Side-chain changes in a minibinder against a biotin/lipoyl-binding protein

Our target is a biotin/lipoyl-binding protein from Rhodospirillales, or possibly one domain of it. Its sequence is: MRHLFLIDEQEVEAGLLPADTGYRLLLGDADIPVALADGRLTVAGRSEPVAVALEGDVAHVHLDGRAWRVEFVDAVERYAHTGHAGADDVIIAPMPGSVVAVNVAAGDSVAAGQVLLVIESMKLETAIKAPRAGTIDMVHVAAAATFNKGAPLVALAPATEG

The site lies in the first half of the chain, where beta strands and their connecting loops present many hydrophobic side chains and several acidic ones.

We start from a minibinder of 81 residues: SRRRRLLEEVEEGIYEDYRGIPEADAVALNVLFMLELGREAESNGVPASRVRVRFPGGLIITWPQLERLFKKVFKRMKEEQ

Folding the sequences together gives this model.
């Protein structure tokens, strides 16, 4: 099971395949032995701890000195919920990544340009800022969660005063 | 639609690759795979957001779309266990 990945304009074959005693990580011409056992992930003979905690539709993964929160939900489903909650302005992810910090909670008053959360993509941190003053209606993400471009991050309450 | 059908075929293929693996192990292996692929992209000066994958039939999807497909597969695995 190999796929062609386009790293910019370069084609790279990559995949993860089962083997007799673990897995094989394929990256271009590299074929790297991987073992996952007893809470340890071993890659090319280098072993590090890995922890996975499953809680409902969320997986918490600790790997490579970082925490990952993987939520098993459809992004479309979250948009539909936000729409039914009457949000006028839903701040969406400008790029794929993970949440580094969440600086607000539902009910908080925020100013235009106020940092609401910080995201990371390929070690580049990006502040997500309020497009206008308002009150936070819903926070769709938590620290360590991953998301796609266009995923809802934060919703502001409707601006109903004219 | 042709794109939706291709996406469904890809999703099924990914599911078959993880079938029979404990859900916790599958998630950990997926995080490893995405991390190592991201490192490969970084070594070429390319952010993960510009990584794409080409599937049979000419379907090309982005890194976020790939992450979404994995999440759908894991939800399916959880519901079937």
């Amino acid at each position: 099971m190999r796929h062609l990945f386009l790293i910019d304009e370069q084609e790279v074959e990559a995949g993860l395949l089962p083997a007799d005693t673990g897995y094989r990580l394929l990256l271009g011409d590299a074929d790297i032995p991987v073992a996952l056992a007893d809470g340890r992930l071993t890659v090319a003979g280098r072993s590090e701890p890995v922890a996975v905690a499953l809680e409902g539709d969320v997986a918490h993964v600790h790997l490579d000195g970082r925490a990952w929160r993987v939520e098993f939900v459809d992004a479309v489903e979250r948009y539909a919920h936000t729409g039914h909650a009457g949000a006028d302005d839903v701040i969406i992810a400008p790029m794929p990544g993970s949440v580094v910090a969440v600086n607000v909670a539902a009910g908080d008053s925020v100013a235009a340009g106020q940092v609401l959360l910080v995201i990371e993509s390929m070690k580049l941190e990006t502040a997500i800022k309020a497009p206008r003053a308002g009150t936070i209606d819903m926070v769709h993400v938590a620290a360590a969660a991953t998301f796609n471009k266009g995923a809802p991050l934060v919703a502001l309450a409707p601006a109903t005063e004219g | 639609s042709r794109r939706r059908r291709l996406l469904e075929e890809v999703e099924e293929g990914i599911y078959e690759d993880y079938r029979g693996i404990p859900e916790a192990d599958a998630v950990a292996l997926n995080v490893l795979f995405m991390l190592e692929l991201g490192r490969e992209a970084e070594s070429n000066g390319v952010p993960a957001s510009r990584v794409r994958v080409r599937f049979p039939g000419g379907l090309i999807i982005t890194w976020p779309q790939l992450e979404r497909l994995f999440k759908k597969v894991f939800k399916r695995m959880k519901e079937e266990q």

All the structures and effects here come from computational prediction, and none is confirmed by experiment. Each step makes one change to the best design so far, which we call the baseline, and is judged against it.

We begin with I60F, in the binder's second strand, where isoleucine rests against the target's L6. This change is predicted to destabilize the complex severely. No reliable binding arrangement emerges, perhaps because the larger ring fits poorly beside the strands. We keep isoleucine.

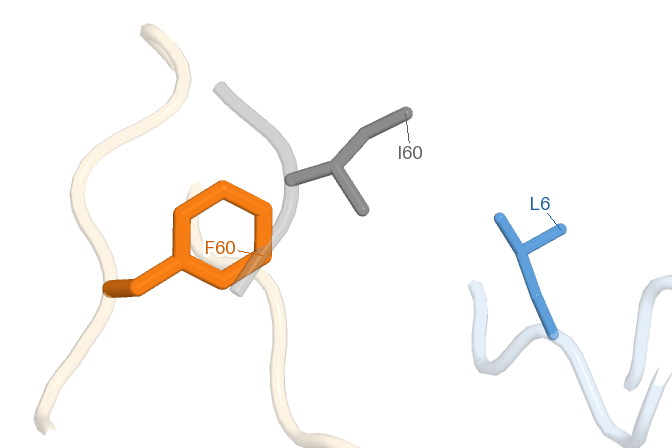
I60F is overlaid on the earlier pose near target L6, with the old side chain gray, the new one orange and the target in blue. Here and below, any dashes link polar atoms that lie close in one sampled model; only those that persist from model to model count as bonds in the text.

Next is N44R, in the second helix, where asparagine only grazes the target's I7 and Q10. The prediction marks this variant as affinity-enhancing. Arginine lies against I7 and hydrogen bonds to Q10, and the binder shifts, with its K75 forming a salt bridge to target D57. The longer reach probably helps. N44R enters the baseline.

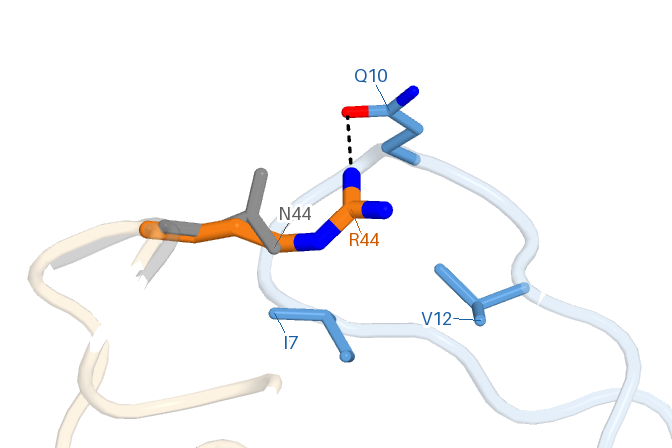
N44R is shown with target I7, Q10 and V12, the old binder overlaid on the new pose.

In the same helix, F33H replaces a phenylalanine nestled among the target's F5, A14, G15, L16 and L25. The result is a large loss of predicted affinity, and the binder cannot be placed with confidence. Histidine is aromatic, but likely too polar for this greasy patch. Phenylalanine stays.

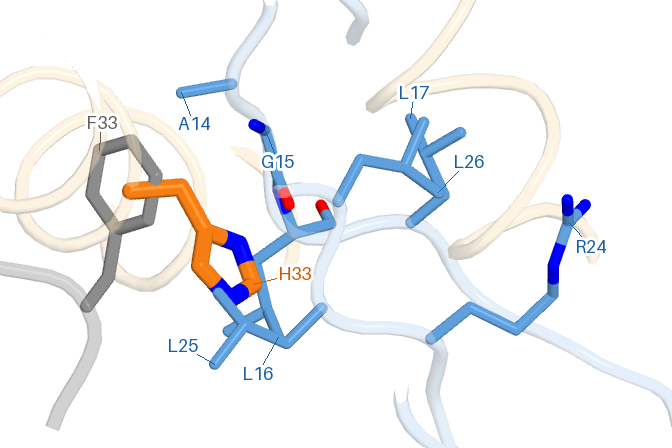
F33H is overlaid on the earlier pose near target A14, G15, L16 and L25.

Y18E takes us to the first helix, where tyrosine just brushes the target's L16. It leaves us with a far weaker predicted binder that has no dependable pose. So light a contact hardly explains this; the ring may instead support the binder's own fold. We retain tyrosine.

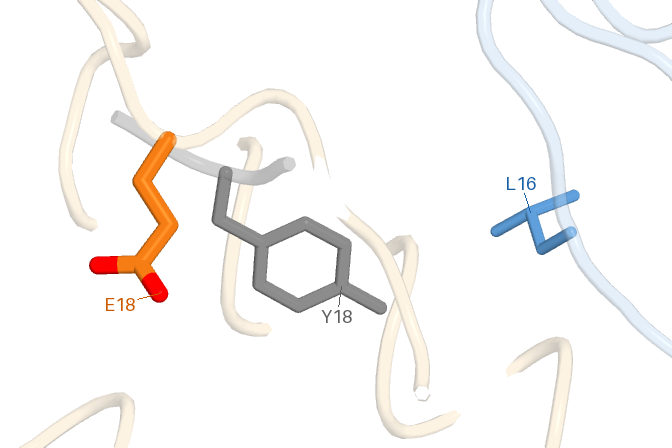
Y18E is overlaid on the earlier pose beside target L16.

Now consider K72R, in the third helix, where lysine touches the target's A75. The modelled complex is about as stable as before. Arginine contacts target V73 instead, apparently an even trade, and the baseline keeps lysine.

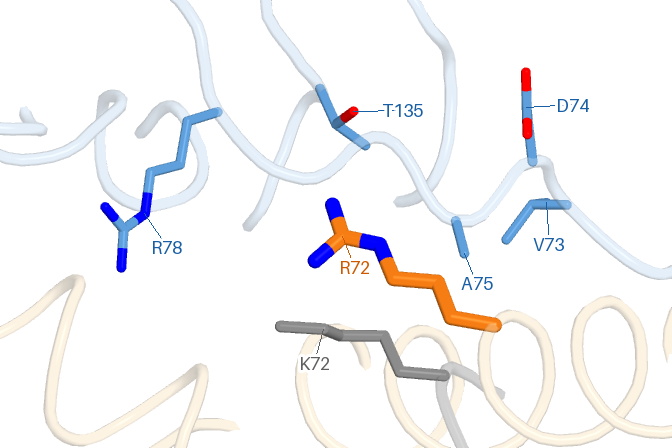
K72R is shown with target V73, D74 and A75.

Back in the second helix, E36W replaces a glutamate lying against the target's L25. This variant is computed to be affinity-lowering. Tryptophan keeps L25 and reaches target I32 and V43, but the binder moves: its V27 loses target A59 and V70, and its K75 no longer packs against target D57. The local gain seems to cost more elsewhere, so glutamate stays.

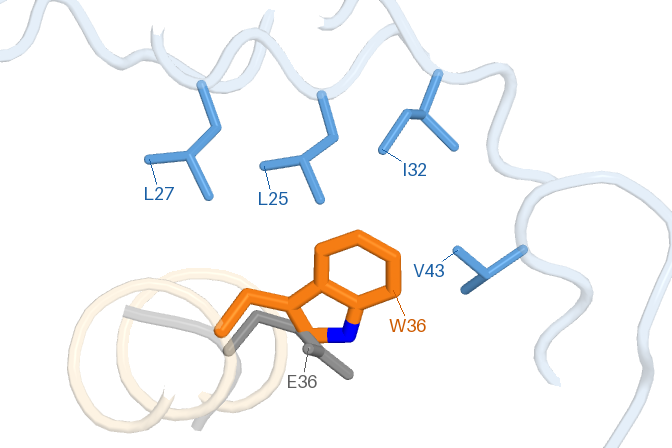
E36W is shown with target L25, L27, I32 and V43.

R50M changes a loop arginine that forms a salt bridge with the target's D8. Predicted affinity comes out roughly level. Methionine gives up the bridge and only skims target L6, while a shift brings binder V51 against target F5 and I7. Either the bridge matters little or that packing compensates. The baseline stands.

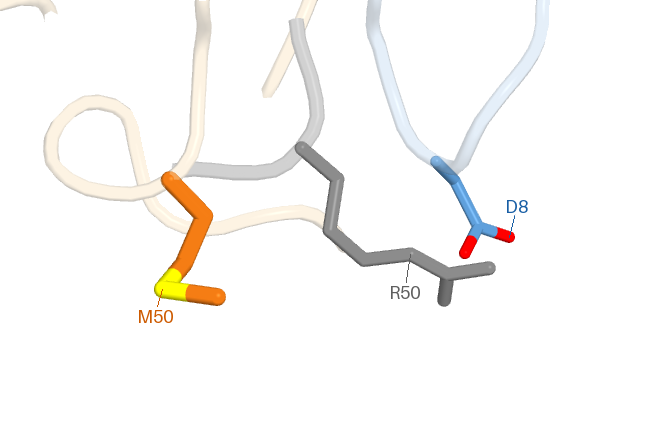
R50M is shown beside target D8.

With V27L, in the second helix, we change a valine that contacts the target's A59, V70 and F72. The variant is expected to be a weaker binder. Leucine trades target V70 for V52, the pose shifts, and despite some new contacts, binder K75 loses its salt bridge to target D57. The extra bulk probably nudges the helix out of place. We keep valine.

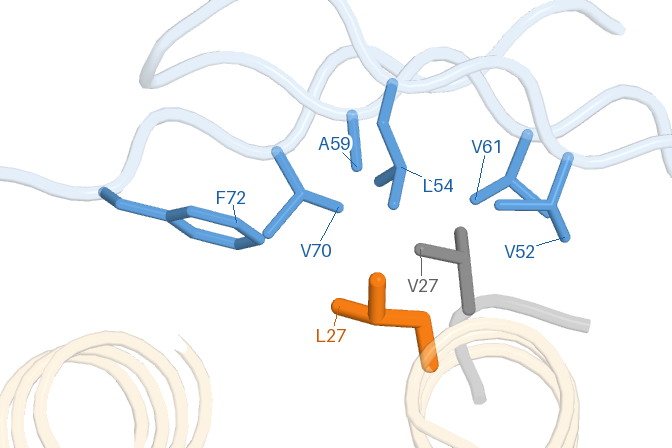
V27L is shown with target V52, A59, V70 and F72.

F55L is in the first strand, where phenylalanine leans on the target's H3. The computed stability of the complex is essentially unchanged. Leucine scarcely reaches H3, but the binder resettles with its V51 against target F5 and I7, which may offset the loss. The change is not carried forward.

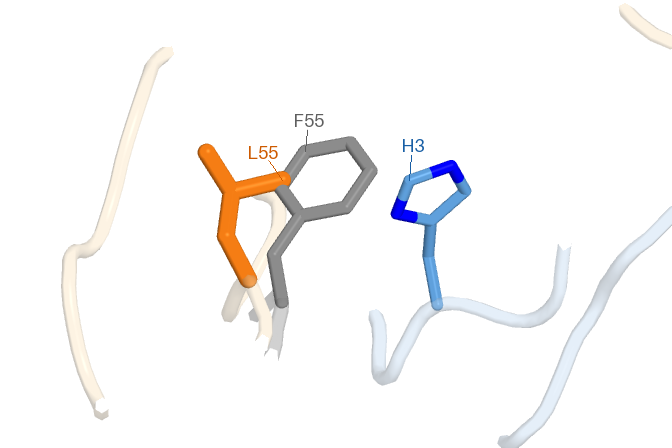
F55L is shown beside target H3, the old binder overlaid on the new pose.

L32P replaces a leucine in the middle of the second helix that sits against the target's V34, L41 and V43. It is predicted to be strongly affinity-lowering, with no convincing bound structure. Proline lacks the backbone hydrogen a helix needs, so it likely distorts the helix as well as removing hydrophobic packing. Leucine remains.

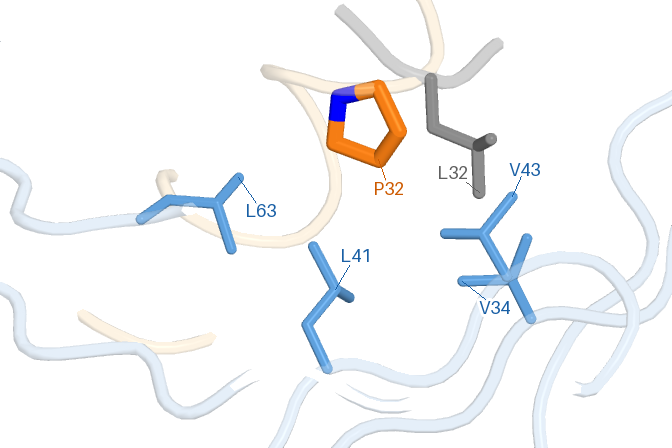
L32P is shown with target V34, L41, V43 and L63.

Further along that helix, L37V changes a leucine touching the target's F5. Here we see a gain in predicted affinity. Valine still touches F5, binder F33 adds target H3, and binder V51 meets target F5 and I7. A smaller side chain may let its neighbours settle closer, although those V51 contacts also appear in steps that bring no gain. L37V joins the baseline.

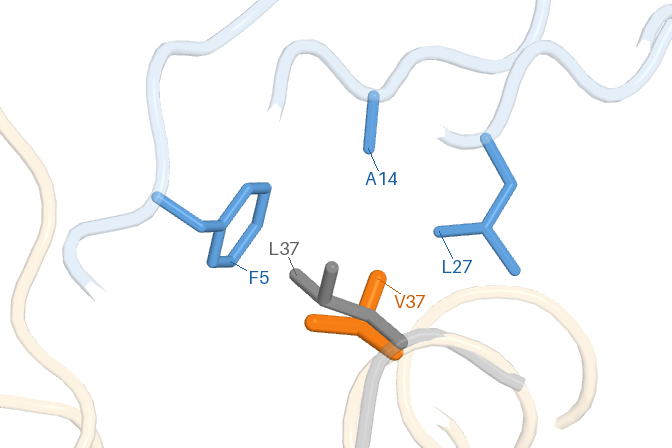
L37V is shown with target F5, A14 and L27.

F33N returns to the phenylalanine that now contacts the target's H3, F5, A14, G15 and L25. It makes a much weaker binder in the prediction, which finds no trustworthy pose. Small, polar asparagine presumably cannot cover this hydrophobic surface. We keep phenylalanine.

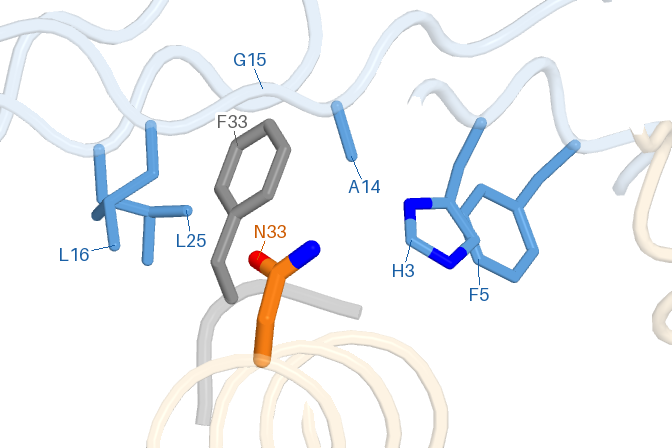
F33N is shown with target H3, F5, A14, G15, L16 and L25.

R54K sits in the first strand, where arginine makes a backbone hydrogen bond to the target's L4, lies against L4 and L6, and pairs with the charge of E11. The change leaves the predicted stability about the same. Lysine preserves all these interactions, suggesting that either long, positive side chain serves. The baseline keeps arginine.

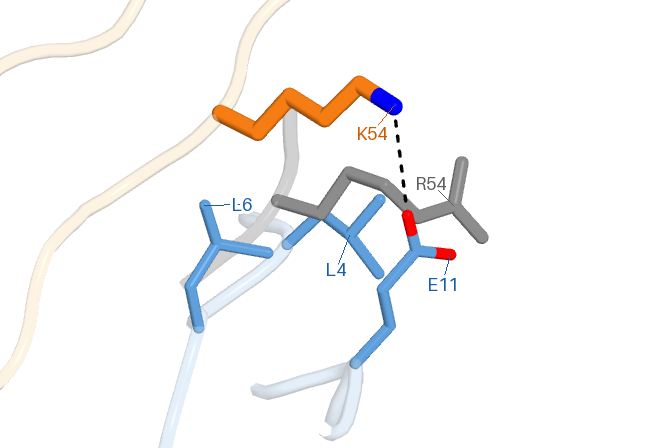
R54K is shown with target L4, L6 and E11.

Next door, F55Y adds a hydroxyl to the ring resting on the target's H3. This variant is modelled as affinity-enhancing. Tyrosine holds that contact, hydrogen bonds to H3 and reaches target M1. In the binder's first helix, V10, I14 and D17 gain contacts with target M1, H3 and P18 respectively, while a few others lapse, including binder I60 with target L6. The hydroxyl plausibly secures the start of the target chain as neither phenylalanine nor leucine can. We carry F55Y forward.

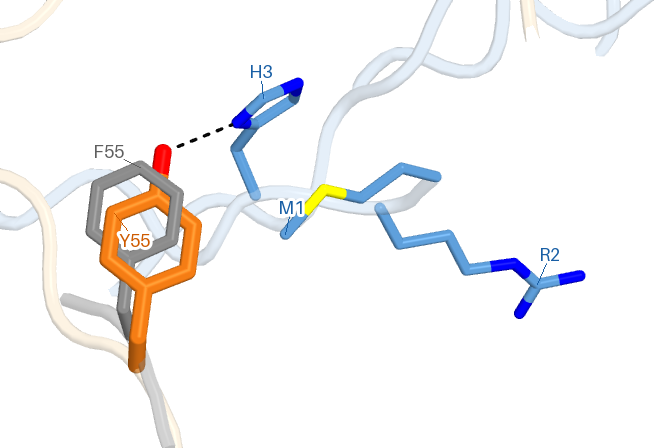
F55Y is shown with target M1, R2 and H3.

D25Y, early in the second helix, replaces an aspartate lying against the target's L36. Predicted affinity falls sharply, and the binder's placement becomes uncertain. The contact alone does not tell us why; the ring may be too large, or aspartate may stabilize the start of the helix. Aspartate stays.

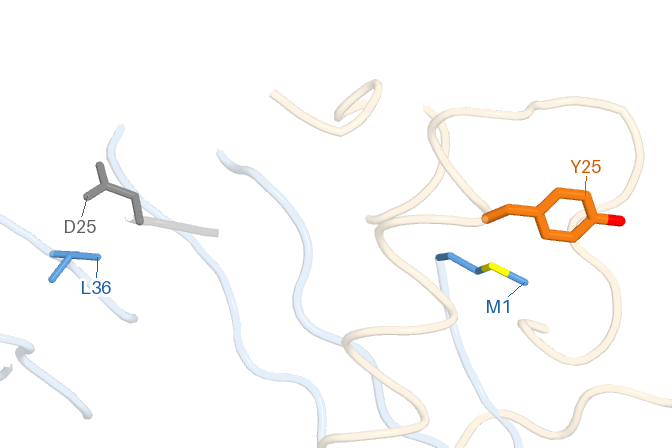
D25Y is overlaid on the earlier pose near target M1 and L36.

F33I puts isoleucine where the ring touches the target's H3, F5, A14, G15, L16 and L25. We get a far weaker predicted binder. Isoleucine retains only L16, and the binder's E36 and E40 lose their contacts with target L25 and L27. Taken with histidine and asparagine, this suggests the position needs a broad ring as well as hydrophobicity. The baseline is unchanged.

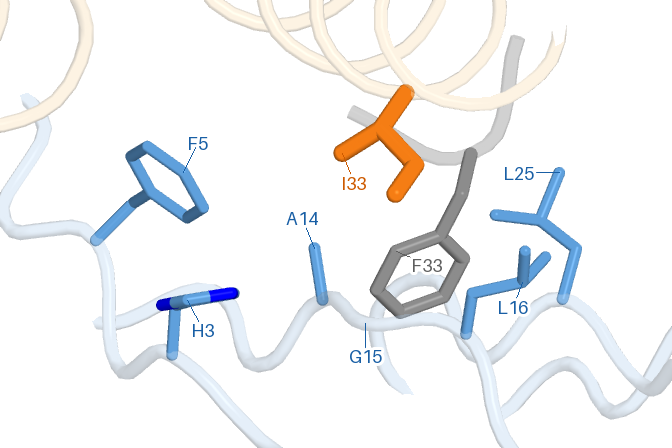
F33I is shown with target H3, F5, A14, G15, L16 and L25.

One helical turn earlier, L29D changes a leucine tucked against the target's L16, Y23 and L36. It is computed to destabilize the complex greatly, leaving no credible pose. The likely cost is burying a negative charge among nonpolar neighbours. We retain leucine.

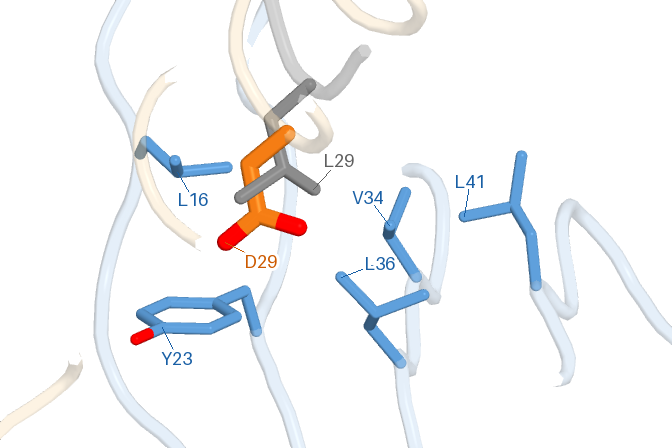
L29D is shown with target L16, Y23 and L36.

Now K72R is tried on the current baseline, where this third-helix lysine has no consistent contact with the target. The prediction classes it as affinity-enhancing. Arginine lies against target V73 and Y79, binder K71 gains a backbone hydrogen bond to V73, and binder F74 meets target V70. The same change was neutral before L37V and F55Y, so its value appears to depend on the surrounding interface. K72R is kept.

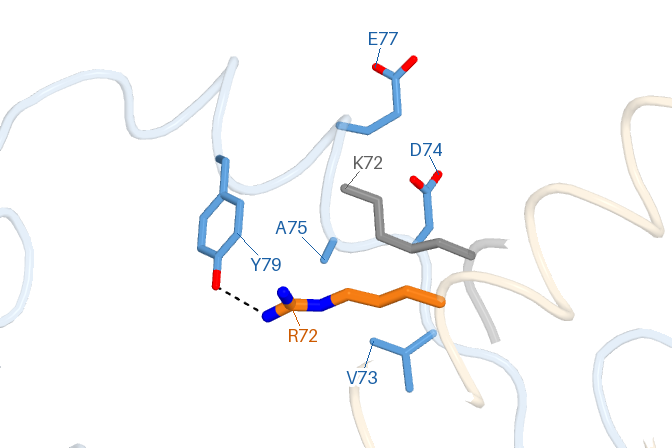
K72R is shown with target V73, D74, A75 and Y79.

The best design overall carries N44R, L37V, F55Y and K72R. It is predicted to bind far better than the start, through a confidently modelled interface, and its sequence is: SRRRRLLEEVEEGIYEDYRGIPEADAVALNVLFMLEVGREAESRGVPASRVRVRYPGGLIITWPQLERLFKRVFKRMKEEQ

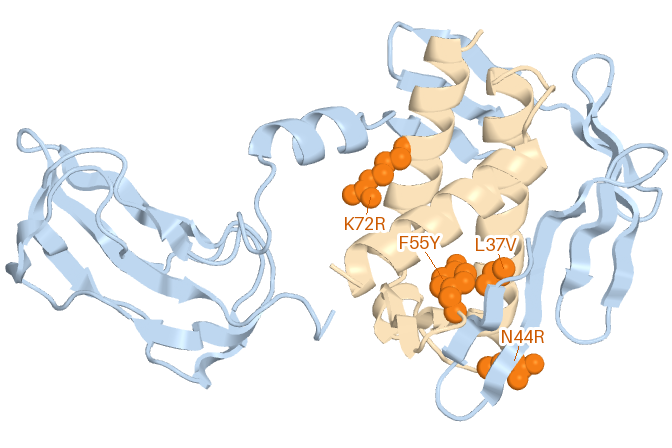
The whole final complex is shown with the target pale blue, the binder pale orange and the side chains that differ from the start as orange spheres.

So what does this target want from a binder? The predictions favor a hydrophobic face on the second helix, with phenylalanine at binder position 33, leucines at 29 and 32, and compact valines at 27 and 37. Beside it, the binder's first strand pairs through the backbone of positions 52 and 54 with the target's L6 and L4, and either arginine or lysine at 54 meets target E11.

Around that core, they favor side chains that combine reach with polar groups: arginine at 44 toward target I7 and Q10, tyrosine at 55 toward target M1 and H3, and, with the other changes in place, arginine at 72 toward target V73 and Y79.

They also favor keeping the binder's Y18 and D25, modest as their contacts look. What they advise against is polarity at 33 or the loss of its ring, a negative charge at 29, proline within the central helix, and extra bulk at 27, 36 or 60, even where a larger side chain touches more of the target.